A tyrosine, lying in a β-strand beside a methionine-rich helix, marked the site addressed here on a DUF1652 domain-containing protein from Pseudomonas caspiana. The binder was a nanobody, numbered sequentially along its chain. All structures and binding effects were computed, and none was measured.

Target sequence: MYSKPDIQRVLETAFLPSRCECAIGVSDNFSVKLINPESGDIELYVTGIAFSELSTSRSIARLVLSLKEQRDLMGKMELSMKRLG

Starting nanobody: QVQLQESGGGLVQAGGSLRLSCAASGSISILDRMDWDRQAPGKQRELVATIKDDGSTKYADSVKGRFTISRDNAKNTVYLQMNSLKPEDTAVYYCNAADKTDRGYWIVYWGQGTQVTVSS

The predicted pose of the binder on its target:
Amino acid sequence: MYSKPDIQRVLETAFLPSRCECAIGVSDNFSVKLINPESGDIELYVTGIAFSELSTSRSIARLVLSLKEQRDLMGKMELSMKRLG
Amino acid sequence: QVQLQESGGGLVQAGGSLRLSCAASGSISILDRMDWDRQAPGKQRELVATIKDDGSTKYADSVKGRFTISRDNAKNTVYLQMNSLKPEDTAVYYCNAADKTDRGYWIVYWGQGTQVTVSS
């Protein structure tokens, strides 16, 4: 059985060595901040994650992979914007 | 708080067309960037098309000439016109929005995705 505190602990552990600040809001959304452990800078902040994505171990593993891929894509987007501008 | 809602997905035969829509609600600011990504079974999520608030666009090579992204800034809505669809375009299509904060980092808002299935 997965409680909200248990889900938060799983996600925070899954993003080591980066720090993960996870928030479970009252409005059916979930957010994740990934933070560089050395500088303290925010590497990625994603919101709008549906609580249904947190219902099983498989959905949580898929979420972790998707967040890691989003971080990579944001790095590519930042480079593209710099080249365009 | 920004929320994204995709629509327009479905089943279509190869060579057909679909138009996806993504409406952003809850924000009063114009978002810097709106994107479509897709994830096919067994594949990584990939950027398909992006549009900036100034109207400039970029496309993945695999969709150039077939897909067109457009945006209505007044409605914070982005569209993806998909023509000449192939079975390889079968995927869940996600709308994303990104806003660069005054503190210098990106906030990314995820939609829940819409399924596009292209049969041969």

In the starting model, the binder's CDR3 lay along the target strand, with Val108 making backbone hydrogen bonds to Tyr45 and Thr47. Its framework residue Trp110 sat against target Val46, Ile49, Leu63 and Leu67. Each mutant was made from, and compared with, the best design so far, termed the working design.

Asp35Tyr, in CDR1, was predicted to bind more tightly. The aspartate had made no steady contact, whereas the longer, aromatic tyrosine hydrogen-bonded to target Gln70 and lay against Leu73 and Met77, probably covering exposed hydrophobic surface. This mutant became the working design.

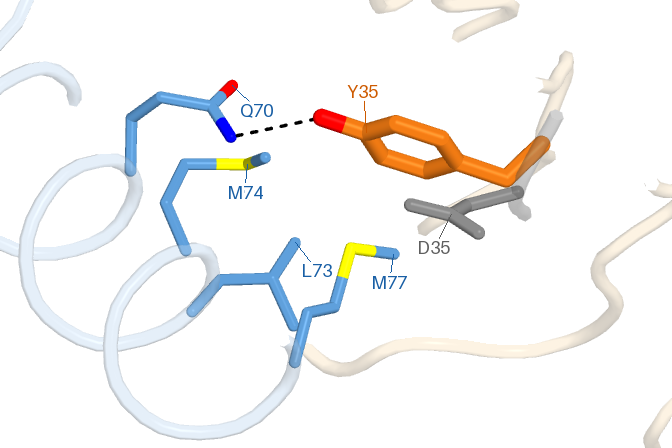
Asp35Tyr near target Gln70, Leu73, Met74 and Met77, with the old side chain gray, the new one orange and target residues blue. Dashes in these pictures mark polar contacts in a single prediction; the text follows the consensus of the predictions, so the two can differ.

Asp32Tyr/Arg33Tyr/Lys52Pro left predicted binding essentially unchanged and was not retained. In CDR1, Tyr32 gained contact with target Met81, while Tyr33 kept the arginine's contact with Met77 but not with Met81. Coverage of that methionine may simply have passed between neighbors.

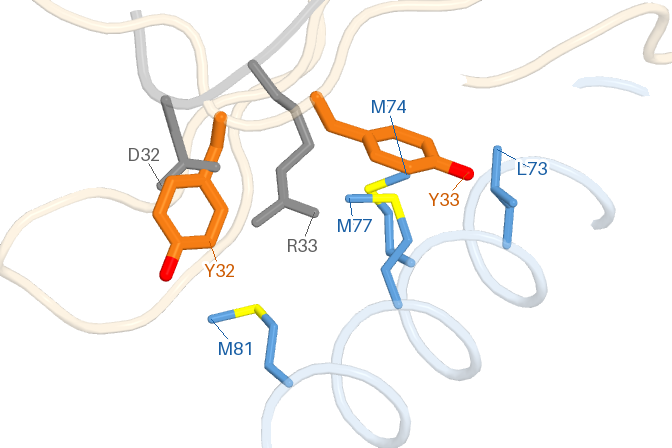
Arg33Tyr and Asp32Tyr beside target Leu73, Met74, Met77 and Met81.

Arg33Asn/Tyr105Leu/Ile107Asn was a far poorer predicted binder and could not be placed reliably on the target. Arg33 had touched target Met77 and Met81, Tyr105 had touched Ile42 and Tyr45, and Ile107 had also rested on Tyr45. Smaller or more polar replacements plausibly covered these surfaces less well.

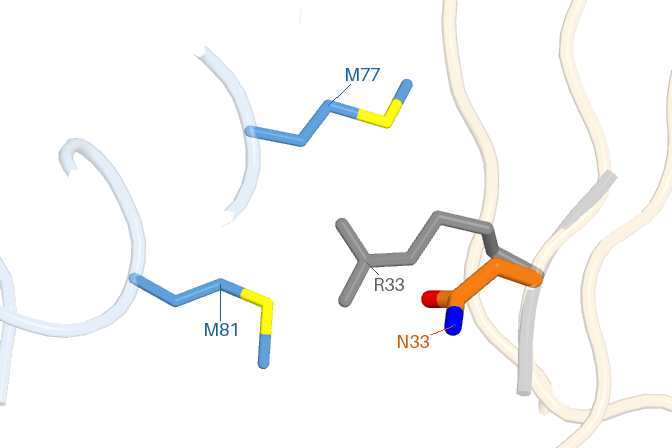
Arg33Asn, laid onto the earlier pose, near target Met77 and Met81.

The CDR3 mutant Lys100Arg/Val108Glu/Tyr109Thr was predicted to bind much more weakly, and its position was uncertain. Lys100 had formed a salt bridge with target Glu78, and Tyr109 had touched Thr47. Putting a charge in place of Val108, against target Gln70 and Met74, was a plausible cause, though it was not tested alone.

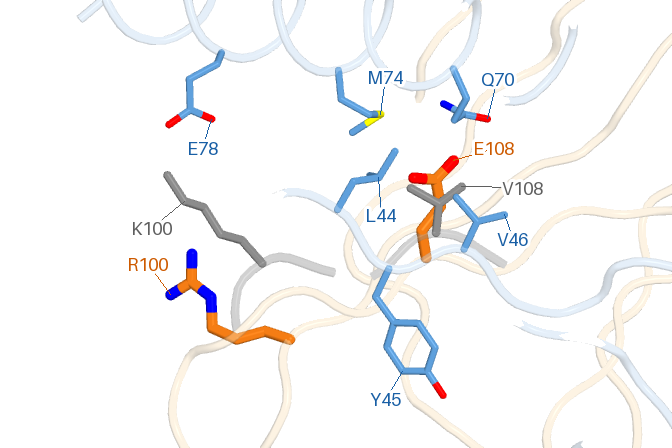
Val108Glu and Lys100Arg, laid onto the earlier pose, with target Tyr45, Val46, Gln70, Met74 and Glu78.

Lys52Pro alone made no appreciable difference to predicted binding and was set aside. Neither residue at this CDR2 position contacted the target steadily.

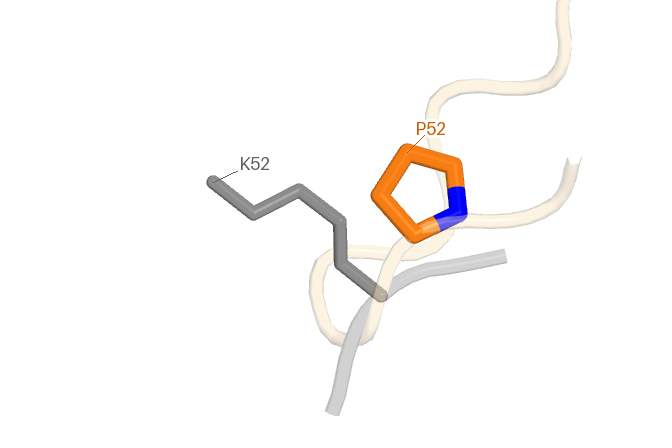
Lys52Pro, with no target residue close enough to be drawn.

With Lys100Ser, the nanobody was predicted to bind more weakly. The salt bridge to target Glu78 disappeared, and the short, neutral serine only grazed Met81, suggesting that the lysine's charge and reach mattered.

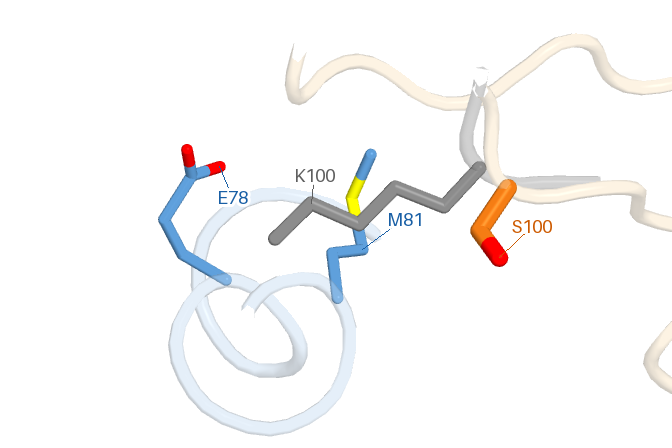
Lys100Ser near target Glu78 and Met81.

Leu31Phe/Asp32Gln/Val108Asn gave a much poorer predicted binder with no dependable binding mode. The replaced CDR1 residues had lacked steady contacts, so suspicion fell on position 108. Asparagine favors strand geometry less than valine and may have been too polar beside target Met74.

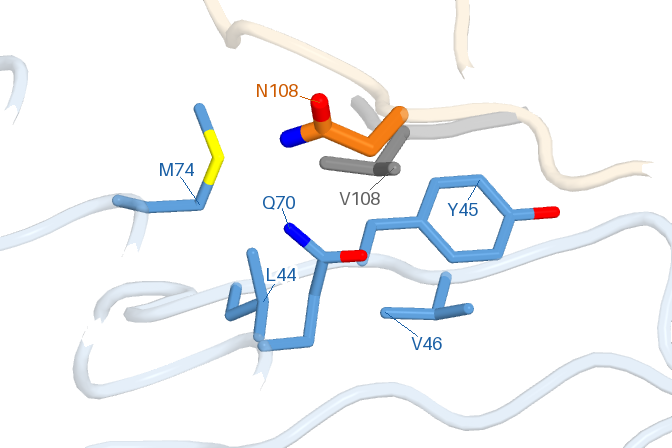
Val108Asn, laid onto the earlier pose, among target Leu44, Tyr45, Val46, Gln70 and Met74.

Asp32Tyr/Tyr35Gly/Lys52Pro was a better predicted binder and became the working design. Glycine gave up the contacts of Tyr35, but binder Arg33 now hydrogen-bonded to target Gln70 and touched Leu73 and Met74. Tyr32 covered target Met77 and Met81, while Pro52 made no steady contact. Removing the ring at position 35 may have made room for Arg33, although no single substitution could be credited.

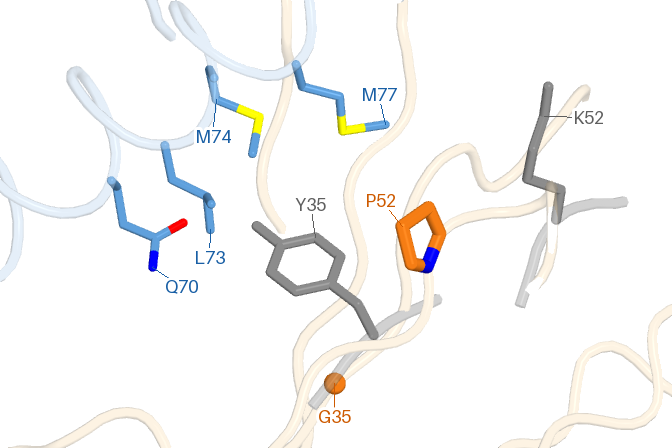
Tyr35Gly and Lys52Pro with target Gln70, Leu73, Met74 and Met77.

Tyr109Thr was predicted to bind about as tightly as the working design and was not kept. A hydrogen bond to target Thr47 replaced the ring's packing against that residue, apparently an even trade.

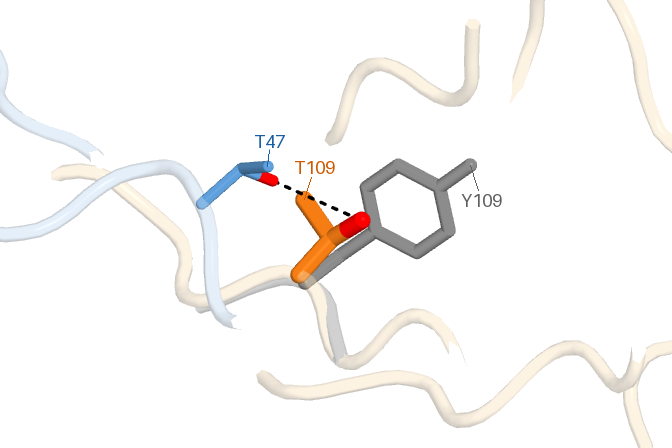
Tyr109Thr beside target Thr47.

Far weaker binding was predicted for Tyr32Ala/Ala98Val/Tyr109Asp, whose placement was unreliable. The substitutions removed the ring over target Met77 and Met81, enlarged the CDR3 residue against Met74, and put a charge where tyrosine had touched Thr47. Any of these could have contributed.

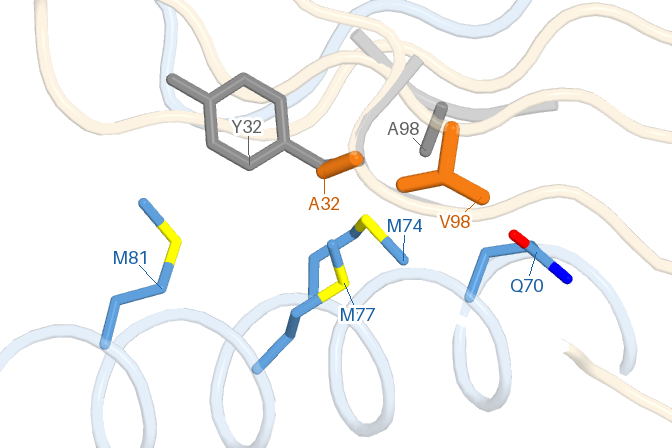
Tyr32Ala and Ala98Val, laid onto the earlier pose, near target Gln70, Met74, Met77 and Met81.

Arg33Leu/Tyr105Asn/Ile107Thr was a far poorer predicted binder, with no trustworthy model of the complex. Leucine could not reproduce the arginine's hydrogen bond to target Gln70. As in the earlier mutant at these positions, both residues contacting target Tyr45 had also been exchanged, hinting that it needed substantial hydrophobic partners.

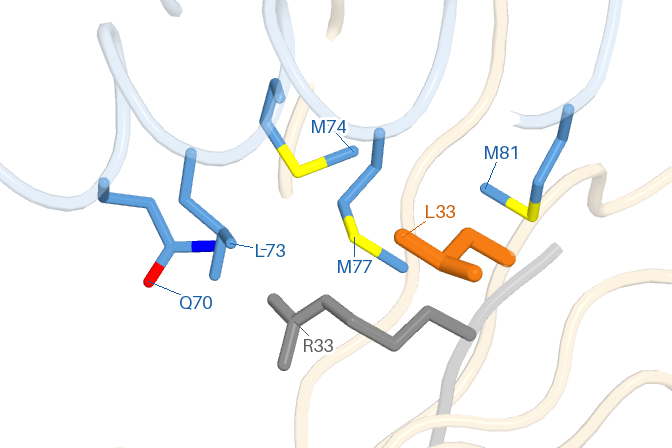
Arg33Leu near target Gln70, Leu73, Met74, Met77 and Met81.

Lys100Thr was predicted to bind much more weakly. Threonine made no steady contact, so the salt bridge to target Glu78 was lost, and binder Arg33 and Trp110 also lost contacts with target Gln70. Together with the serine result, this pointed to a need for a long, positively charged side chain.

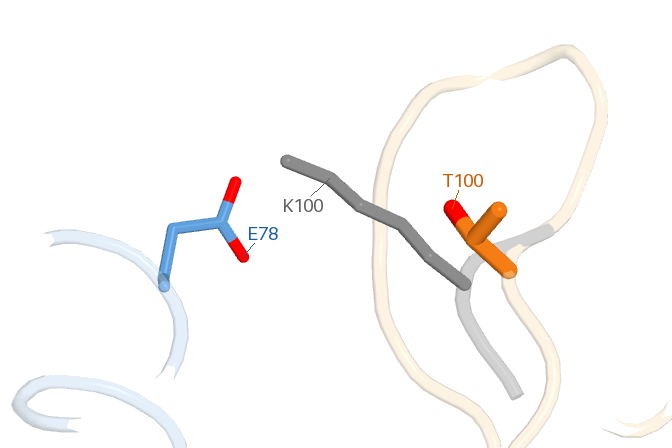
Lys100Thr opposite target Glu78.

For Tyr32Asp/Tyr105Trp/Val108Tyr, predicted binding was far weaker, and the nanobody adopted a different pose. Trp105 moved from the tyrosine's place by target Ile42 and Tyr45 to the Val46, Ile49, Leu63 and Leu67 patch, and hydrogen-bonded to Glu53. Tyr108 kept a backbone bond to target Tyr45 but left Met74, and Asp32 did not engage the methionines. The new contacts evidently did not compensate for the original arrangement.

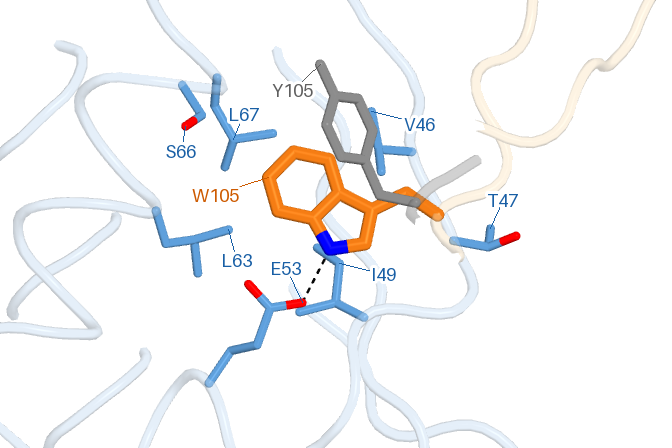
Tyr105Trp, with the old binder laid onto the new pose, near target Val46, Ile49, Glu53, Leu63 and Leu67.

Arg33Tyr was predicted to bind more tightly and was carried forward. The ring retained contact with target Leu73 and Met77 but gave up Met74 and the hydrogen bond to Gln70, which binder Trp110 now supplied. Binder Pro52 also reached target Met77. An uncharged residue probably suited this hydrophobic face better. The substitution had brought no net gain in the earlier triple mutant, where Tyr35 was still present.

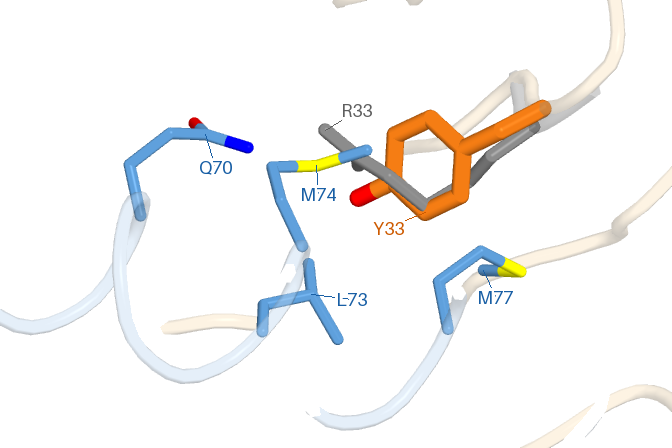
Arg33Tyr beside target Gln70, Leu73, Met74 and Met77.

Tyr33Trp/Ala98Val/Trp106Tyr proved a much poorer predicted binder. Trp33 kept target Met77 but lost Leu73, and Val98 still touched Met74. In CDR3, Tyr106 stayed near target Met74 and Glu78 but lacked the tryptophan's contacts with Met77 and Met81 and its hydrogen bonds to Glu78 and the Tyr45 backbone. Framework Gln44 also lost target Arg62 and Ser66. The smaller ring at position 106 was a likely contributor, though not an isolated one.

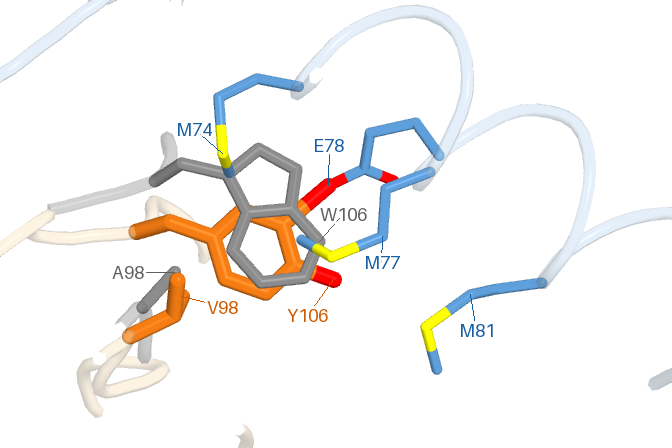
Trp106Tyr and Ala98Val with target Met74, Met77, Glu78 and Met81.

Ala98Ser was predicted to bind more weakly. Serine only brushed target Met74, against which alanine had rested, and binder Tyr33, Pro52 and Trp106 each lost a contact. A hydroxyl was presumably unwelcome beside the nonpolar methionine.

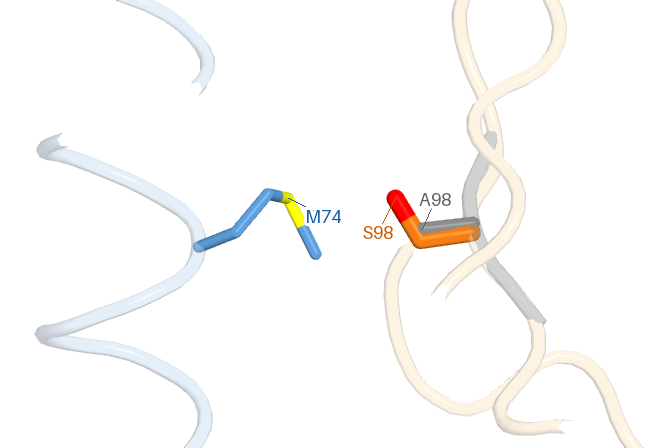
Ala98Ser beside target Met74.

Leu31Phe/Tyr33Ala/Asp53Asn yielded a better predicted binder and was adopted. Ala33 still touched target Met77 but no longer Leu73, and positions 31 and 53 made no steady contact before or after. The contacts did not explain the gain, but they indicated that a ring at position 33 was dispensable.

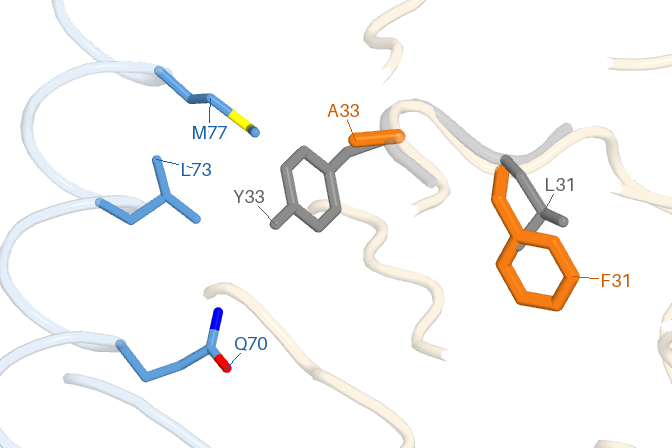
Tyr33Ala and Leu31Phe near target Gln70, Leu73 and Met77.

This mutant was the best design overall and was predicted to bind far more tightly than the starting nanobody, with a confidently modelled interface. It carried Leu31Phe/Asp32Tyr/Arg33Ala/Asp35Gly/Lys52Pro/Asp53Asn, leaving CDR3 unchanged.

Final nanobody: QVQLQESGGGLVQAGGSLRLSCAASGSISIFYAMGWDRQAPGKQRELVATIPNDGSTKYADSVKGRFTISRDNAKNTVYLQMNSLKPEDTAVYYCNAADKTDRGYWIVYWGQGTQVTVSS

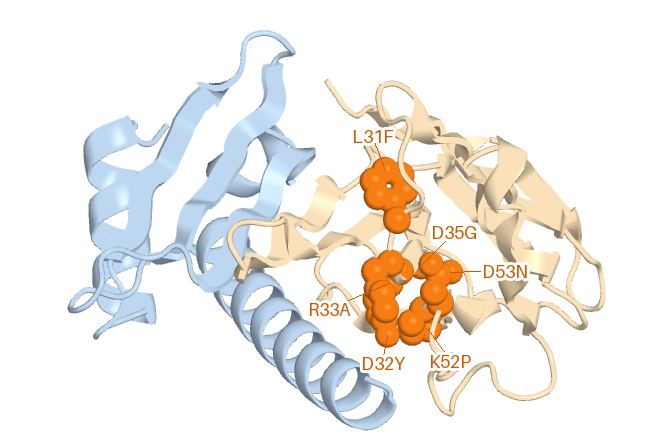
The final complex, with the target pale blue, the binder pale orange and side chains differing from the start as orange spheres.

Overall, the predictions favored a binder that paired its backbone with target Tyr45 and Thr47 while covering the neighboring helix. On the strand side, this meant valine at binder position 108 and the hydrophobic Tyr105 and Ile107 against target Tyr45, with either tyrosine or threonine at 109. Binder Trp110, never varied, occupied the target's Val46, Ile49, Leu63 and Leu67 patch. Target Met74, Met77 and Met81 were best served by nonpolar partners: large rings at binder positions 106 and 32, and alanine at 98. Position 33 accepted tyrosine or alanine once position 35 was glycine. Target Glu78 called for the charge and reach of binder Lys100.

The clearest changes to avoid, supported by single substitutions, were a short neutral residue at binder position 100 and a hydroxyl at 98. Polar or bulky residues at 108, polar residues at 107, replacement of Tyr105 or Trp106, and valine at 98 were also disfavored, but only on the evidence of combined mutants.